# Side-chain changes in a minibinder for an NFACT domain protein

The target was the NFACT RNA-binding domain-containing protein from Candidatus Protochlamydia amoebophila.

Target sequence: MSSSKSCRTITKKQLPYREFLSSTNTKIWVGKNDKGNDWMTFALAKGSDWWLHTQDVPGSHIVIRTKKGQDPDEETLADAMQLALYNSKAKVRQEAEICMTQRKYLSRMGKNQLGKVQISKHRSVWIRFDLERYQAILKRQKLTNN

Starting minibinder: MRLKANLDVIVEVRANGDVEILRIESEDHPFRVRLVREGRHVYLQPIIDGEIYRVRLDSGGPARYRLRYLPRVGILIVERL

Backbone model:
């Protein structure tokens, strides 16, 4: 994607994120690591995209690719939240809290703190782990990426 | 964000720790709410359909919150207003 002064062809393996589809065909990105989280969130995501992360627990950044003027539907939210949970260090047996906001309300914590964010406005979301939903997301990704 | 919620509530957490329901739209979802302090953390504790939720607040200061409950997908959304 365009993000720097020079335009480069980026292969799928070089992307800072893994891409999934919700059950309603909305794209959801999962950052690969701290550098990937930062690049995905601040260079590639649009201001209207939604961002999710587990509260107080290390985990990947999750981006829901939102079309301009549209909000994610209920199924897409549930799918993105399972991706956030299963790509975090949250304990599976517990309800988990997820912080959710639009990209435009995020800023970097500092230049030396890759993957860390400051949030001006957010929502807290509560959800339980749902292995069946998570497995359906993974299965759907295999069918589209192969 | 526009979502169809089966329970949509606005509450006010007061400085003295009381929680007041300012507005409630509900179709058969019994709702109660209280503030609970555990150690140095403050929680808003909604009770929906007999189930207890625990939402950690950034601070215990006065604020208004909107709670939306989506039972089909098991999601409770809490937004500070």
């Amino acid at each position: 994607m365009s993000s720097s002064k020079s335009c480069r062809t980026i292969t799928k393996k070089q992307l800072p994120y893994r891409e999934f589809l919700s059950s309603t065909n909305t794209k959801i990105w999962v950052g690969k690591n701290d550098k990937g989280n930062d690049w995905m969130t601040f260079a590639l995501a649009k201001g209207s995209d939604w961002w999710l992360h587990t509260q107080d627990v290390p985990g990947s950044h999750i981006v829901i690719r939102t079309k301009k003027g549209q909000d994610p539907d209920e199924e897409t939210l549930a799918d993105a939240m399972q991706l956030a949970l299963y790509n975090s260090k949250a304990k599976v047996r517990q309800e988990a809290e997820i912080c959710m906001t639009q990209r435009k309300y995020l800023s970097r914590m500092g230049k030396n703190q890759l993957g860390k964010v400051q949030i001006s406005k957010h929502r807290s979301v509560w959800i339980r782990f749902d292995l069946e939903r998570y497995q359906a997301i993974l299965k759907r990704q295999k069918l589209t990426n192969n | 964000m526009r979502l169809k919620a089966n329970l949509d509530v606005i509450v006010e957490v007061r400085a003295n720790g009381d929680v007041e329901i300012l507005r409630i739209e509900s179709e058969d979802h019994p709702f109660r709410v209280r503030l609970v302090r555990e150690g140095r953390h403050v929680y808003l504790q909604p009770i929906i359909d007999g189930e207890i939720y625990r939402v950690r607040l950034d601070s215990g200061g006065p604020a208004r919150y909107r709670l939306r409950y989506l039972p089909r997908v098991g999601i409770l959304i809490v937004e500070r207003l």

All structures and outcomes here were computed, and none was measured in the laboratory.

## 1. L3I + I75K

L3I + I75K was computed to be strongly unfavorable against the starting design, the first parent. The binder's loop residue L3 had touched target L77, and I75, on strand 7, had nestled against target L77, A78 and I127. The variant could not be placed reliably, plausibly because a charged lysine suited this hydrophobic patch poorly.

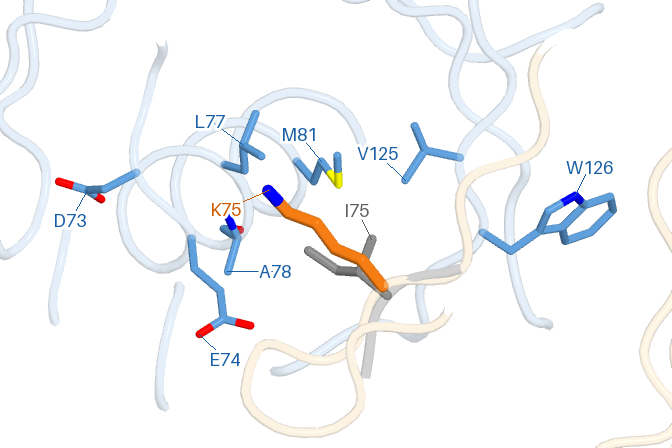
I75K laid onto the parent's pose near target L77, A78 and M81, with the old side chain gray, the new one orange and target residues blue. Dashes in these pictures mark polar contacts in a single prediction; some don't hold up in repeat predictions, and the text doesn't count them.

## 2. L70A + L76P

The pair L70A + L76P was also computed to be highly unfavorable. Binder L70 had only grazed target E74, but L76 had shared a backbone hydrogen bond with target W126. No dependable binding mode emerged. Proline lacks an amide hydrogen and may have disrupted the pairing between binder and target strands.

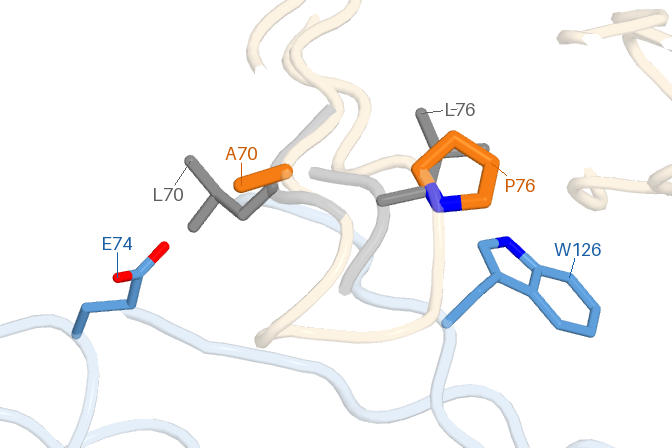
L76P and L70A superimposed on the parent's pose, beside target E74 and W126.

## 3. R2Y + R54Y

R2Y + R54Y had an unfavorable computed effect. Binder loop position 2 traded a backbone hydrogen bond to target D71 for packing against it, perhaps a poor exchange beside an acidic residue. On strand 5, position 54 merely brushed target W126 with either side chain.

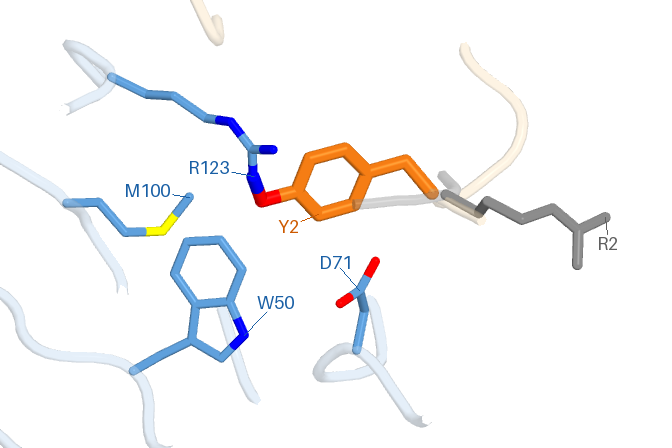
R2Y with target W50, D71, M100 and R123.

## 4. V55F + I75L

V55F + I75L was computed to be favorable and became the parent. On strand 5, V55 had reached only target W126, whereas F55 spread across target E97, S124, V125 and W126. Binder L75 still met target L77 but exchanged target A78 and I127 for V125. The broad ring probably helped, although the changes were not separated.

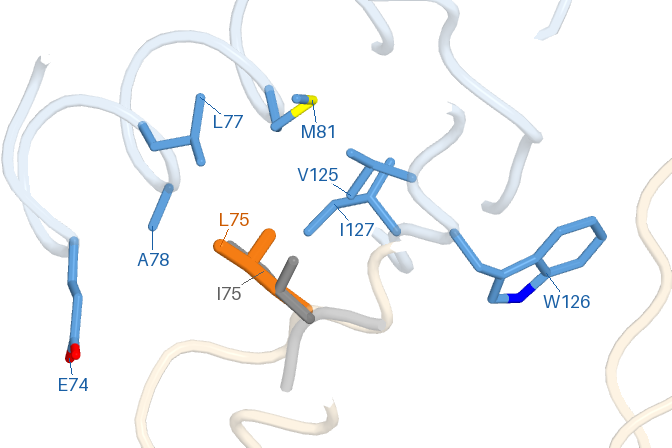
I75L among target L77, A78, V125 and I127.

## 5. L3I + F55V

Combining L3I + F55V was computed to be markedly unfavorable. Binder position 3 shifted from target E74, its contact in this parent, to target L77. The restored valine only skimmed target E97 and S124, suggesting that it was too short to cover the surface the ring had occupied.

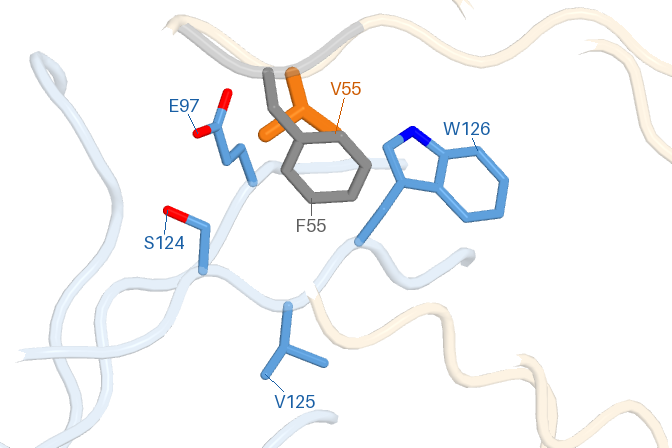
F55V opposite target E97, S124, V125 and W126.

## 6. E51N + V78A

E51N + V78A, computed to be favorable, was carried forward. Strand 5 position 51 gave up its salt bridge to target R128, while binder A78 kept the backbone bond to target S124. Elsewhere, binder V73 and L75 gained packing on a target helix and binder R2 bonded to target D71, though binder L76 lost its bond to target W126. A small resettling may have outweighed the losses.

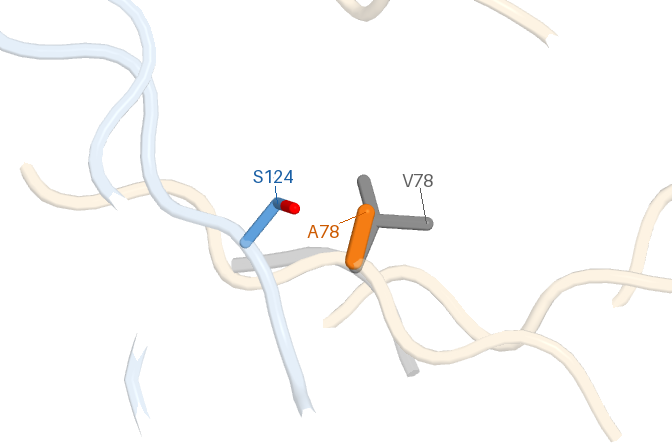
V78A next to target S124.

## 7. F55V + A78V

The double reversion F55V + A78V was computed to be strongly unfavorable. Binder V78 retained the backbone bond to target S124, but V55 made only glancing contact, and its neighbor R54 stopped packing against target W126. This again pointed to the value of the ring.

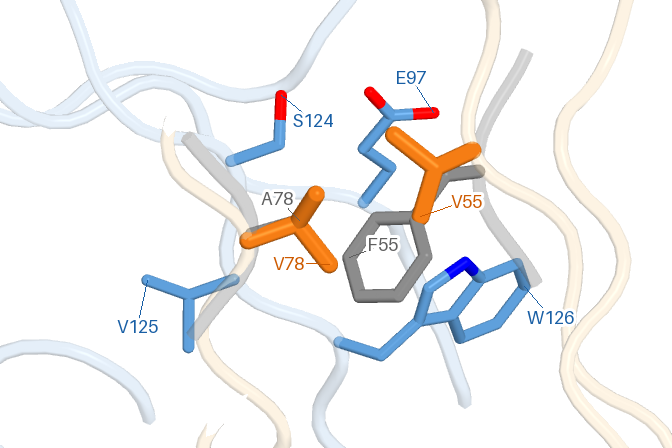
F55V and A78V with target E97, S124, V125 and W126.

## 8. R54K + R72N

For R54K + R72N, the computed outcome was very unfavorable. Binder R54 had rested on target W126, and loop residue R72 had formed a salt bridge with target E74. The variant's placement was uncertain. Losing either the charge pair or arginine's flat contact with tryptophan could have been responsible.

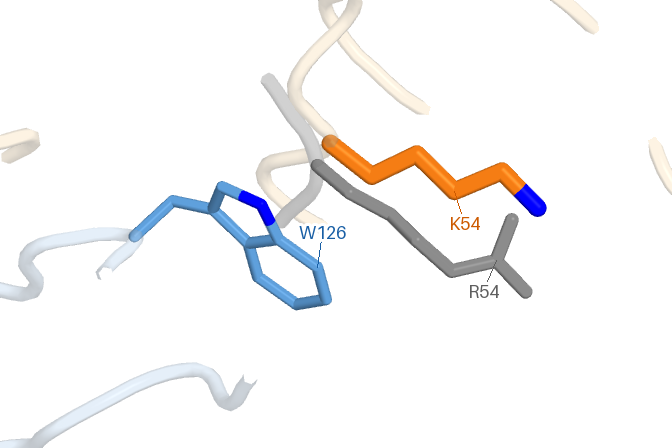
R54K overlaid on the parent's pose beside target W126.

## 9. M1Y + E79D

M1Y + E79D was computed to be unfavorable. The binder's flexible M1 had tucked among target W50, D71, P72, L77 and M100, whereas tyrosine found no lasting contact, and binder R2 lost its bond to target D71. On strand 7, D79 preserved the salt bridge to target R123, making the N-terminal change the likelier cause.

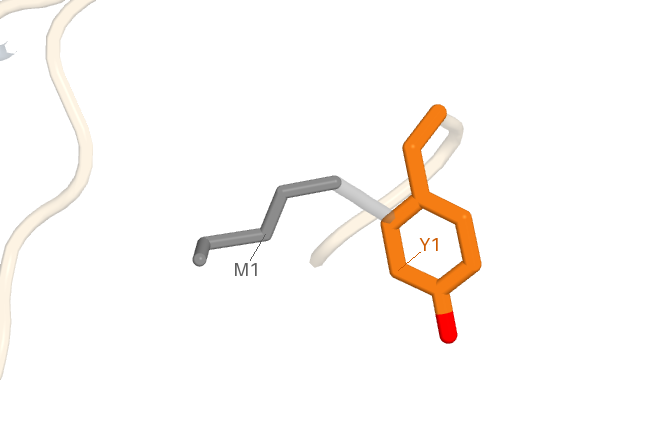
M1Y, with the parent laid onto the new pose and no target residue near enough to draw.

## 10. V73L + L75M

The changes V73L + L75M were computed to be favorable and entered the parent. Loop residue L73 kept contact with target E74 and A78 but released target E75. Binder M75 held target L77 and V125 and reached target I127 in place of A78, while binder Y53 gained a hydrogen bond to target R128. Longer nonpolar side chains may have fitted better between the target's helix and strand.

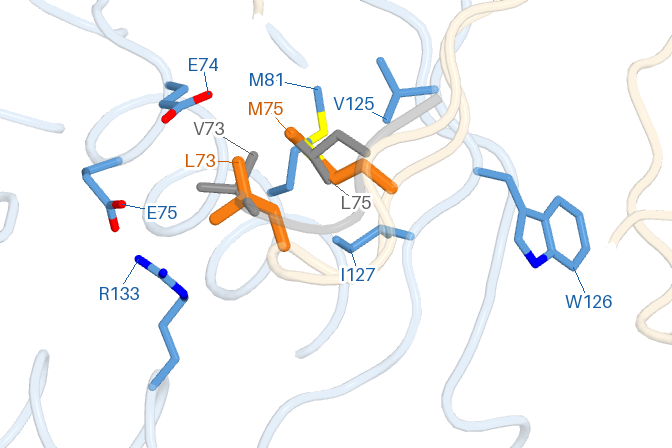
L75M and V73L near target E74, E75, V125 and I127.

## 11. L76G + I77A

L76G + I77A was computed to be severely unfavorable. In the parent, L76 had bonded to the backbone of target W126, and binder I77 had lain against target V125. No convincing complex was predicted. Glycine probably loosened strand 7, while alanine removed hydrophobic surface.

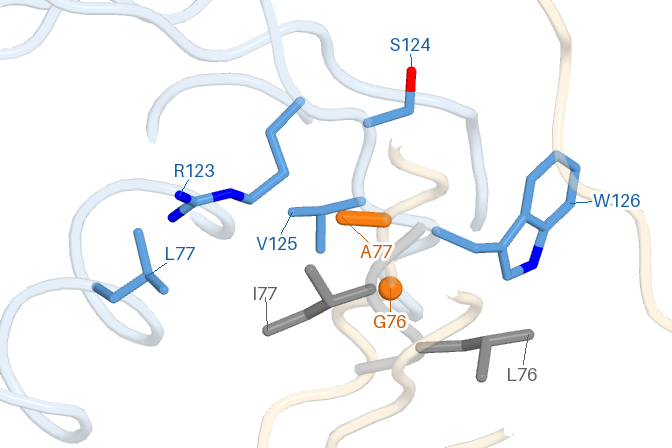
L76G and I77A placed on the parent's pose, along target R123 to W126.

## 12. L3H + I77S

With L3H + I77S, the computed effect was strongly unfavorable. Histidine lost the binder loop's contact with target E74. Serine scarcely reached target S124 and V125, where isoleucine had packed against the latter. A small polar group was presumably a poor partner for that valine.

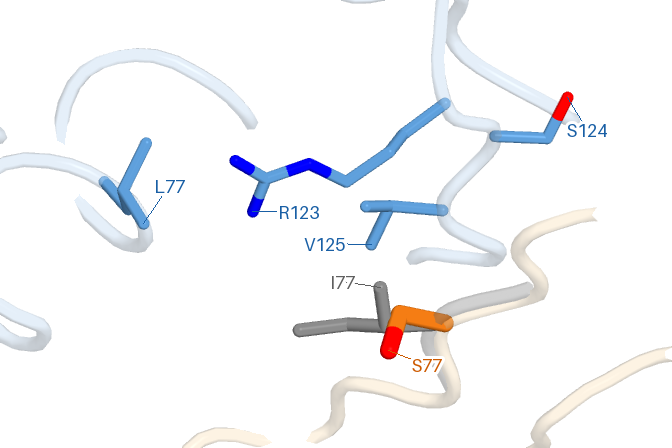
I77S facing target L77, R123, S124 and V125.

## 13. R56Y + L73A

R56Y + L73A was computed to be unfavorable. On strand 5, Y56 kept the backbone hydrogen bond to target E97 and leaned on target Q55, but could not replace the salt bridge to target D56. The shortened binder A73 no longer reached target A78, and binder G74 lost its backbone bond to target R128. Both charge pairing and packing may have mattered.

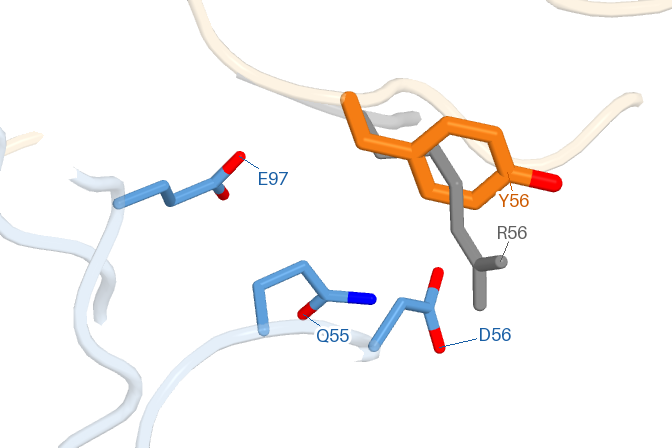
R56Y beside target Q55, D56 and E97.

## 14. L3A + Y53F

L3A + Y53F was computed to be roughly neutral, and the parent was retained. Binder A3 let go of target E74. On strand 5, F53 stayed against target W126 but lost the packing and hydrogen bond with target R128. These lost contacts therefore appeared dispensable here.

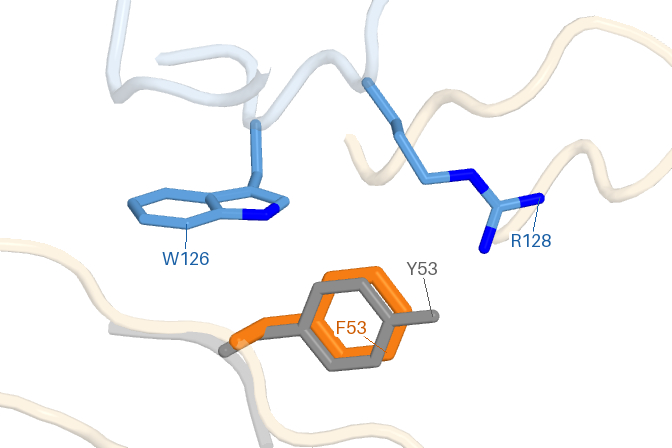
Y53F with target W126 and R128.

## 15. D58P + R68H

The variant D58P + R68H was computed to be highly unfavorable. Binder loop residue D58 had hardly touched target H122, and R68, on strand 6, had sat near the similarly charged target R123. Neither replacement made stable contact, and binder Y53 and G74 lost their bonds to target R128. Any relief of repulsion was apparently outweighed, perhaps by proline distorting the loop.

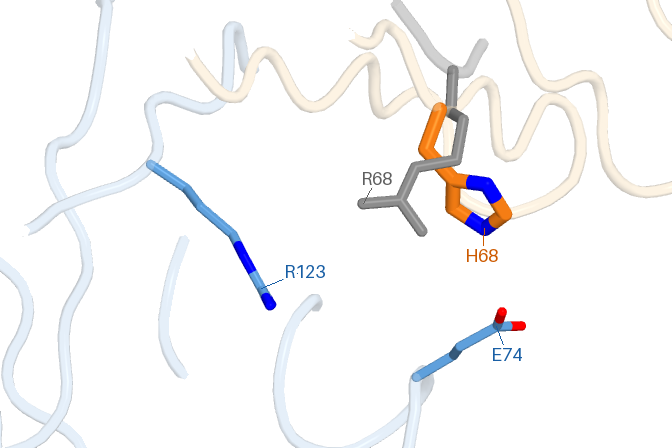
R68H near target E74 and R123.

## 16. M75L + A78G

M75L + A78G gave a strongly unfavorable computed result. Binder L75 touched the same target residues as methionine, and G78 still bonded to target S124, so the direct contacts did not explain it. Target R128 lost its bonds to binder Y53 and G74 while gaining one to I52, possibly because glycine made strand 7 more mobile.

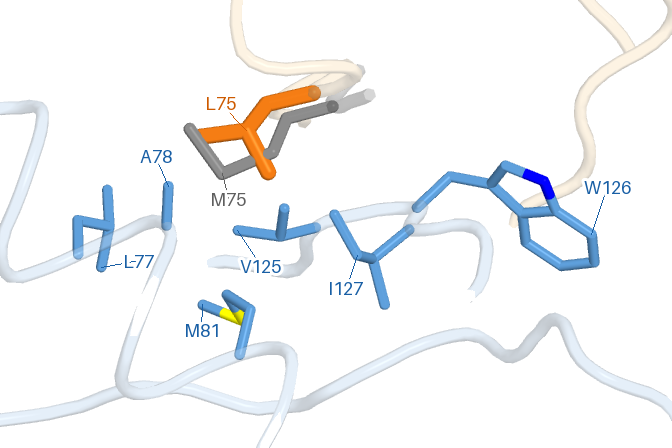
M75L among target L77, M81, V125 and I127.

## 17. F55V + A78V

Applied to the current parent, F55V + A78V was computed to be unfavorable. Binder V55 kept target E97 but lost target S124, V125 and W126, while the backbone bond at binder position 78 persisted. Extra packing by binder M1 may have partly cushioned the loss.

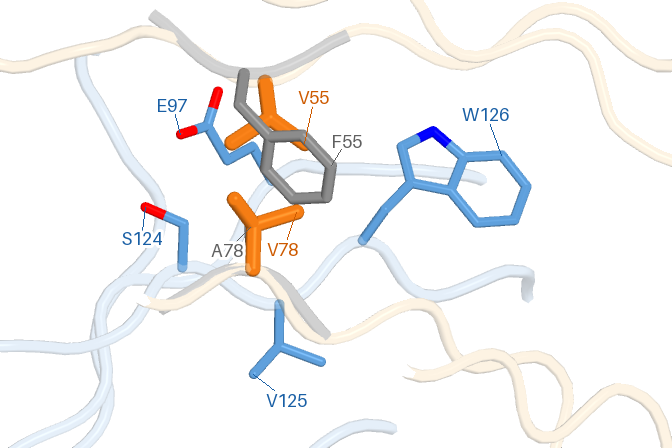
F55V and A78V across from target E97 and S124 to W126.

## 18. L3Y + A78F

L3Y + A78F was computed to be markedly unfavorable. Binder Y3 made only faint contact with target E74. Binder F78 maintained the backbone bond to target S124, yet F55 lost its packing against target E97 and V125. The added bulk may have nudged the binder out of register.

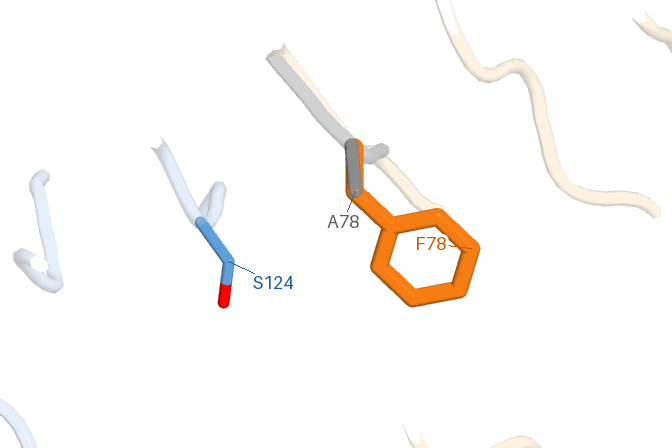
A78F next to target S124.

## 19. L3V + N51W

Together, L3V + N51W were computed to be very unfavorable. Binder V3 still touched target E74, and W51 lay against target R128, as asparagine had in this parent. The contacts offered no explanation for so large a decline.

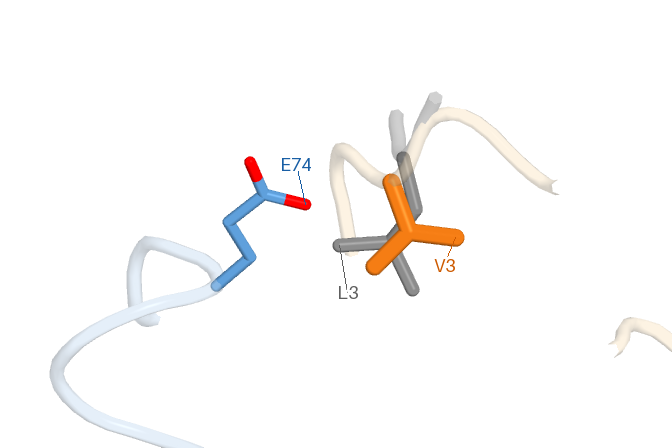
L3V beside target E74.

## The resulting design and what the target wants

The best design was variant 10, which carried E51N + V55F + V73L + I75M + V78A. It was computed to be far more favorable than the start, with a confidently predicted interface.

Final sequence: MRLKANLDVIVEVRANGDVEILRIESEDHPFRVRLVREGRHVYLQPIIDGNIYRFRLDSGGPARYRLRYLPRLGMLIAERL

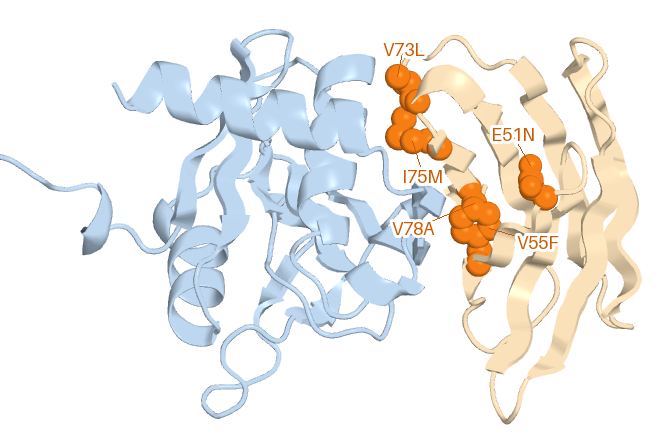
The final complex, with the target pale blue, the binder pale orange and side chains that differ from the start as orange spheres.

The predictions favored a binder whose strand 7 paired with the target's strand, through backbone bonds from G74, L76 and A78 to target R128, W126 and S124. Around this pairing they favored nonpolar packing: binder L73 on the target helix, M75 against target L77, V125 and I127, and binder I77 on target V125. The most consistent signal was for phenylalanine at binder position 55, since every variant restoring valine fared worse, although always alongside another change.

Salt bridges completed the modelled interface, from binder R56 to target D56, binder R72 to target E74 and E75, and binder E79 to target R123. The binder's charge at 51 and hydroxyl at 53 appeared optional.

Because changes came in pairs, individual warnings remained tentative. In the binder, the predictions argued against lysine at 75, proline or glycine at 76, small side chains at 77, tyrosine at 1, and removing the arginines at 56 and 72. At 78, they favored designs with alanine over those with flexible glycine or bulkier residues.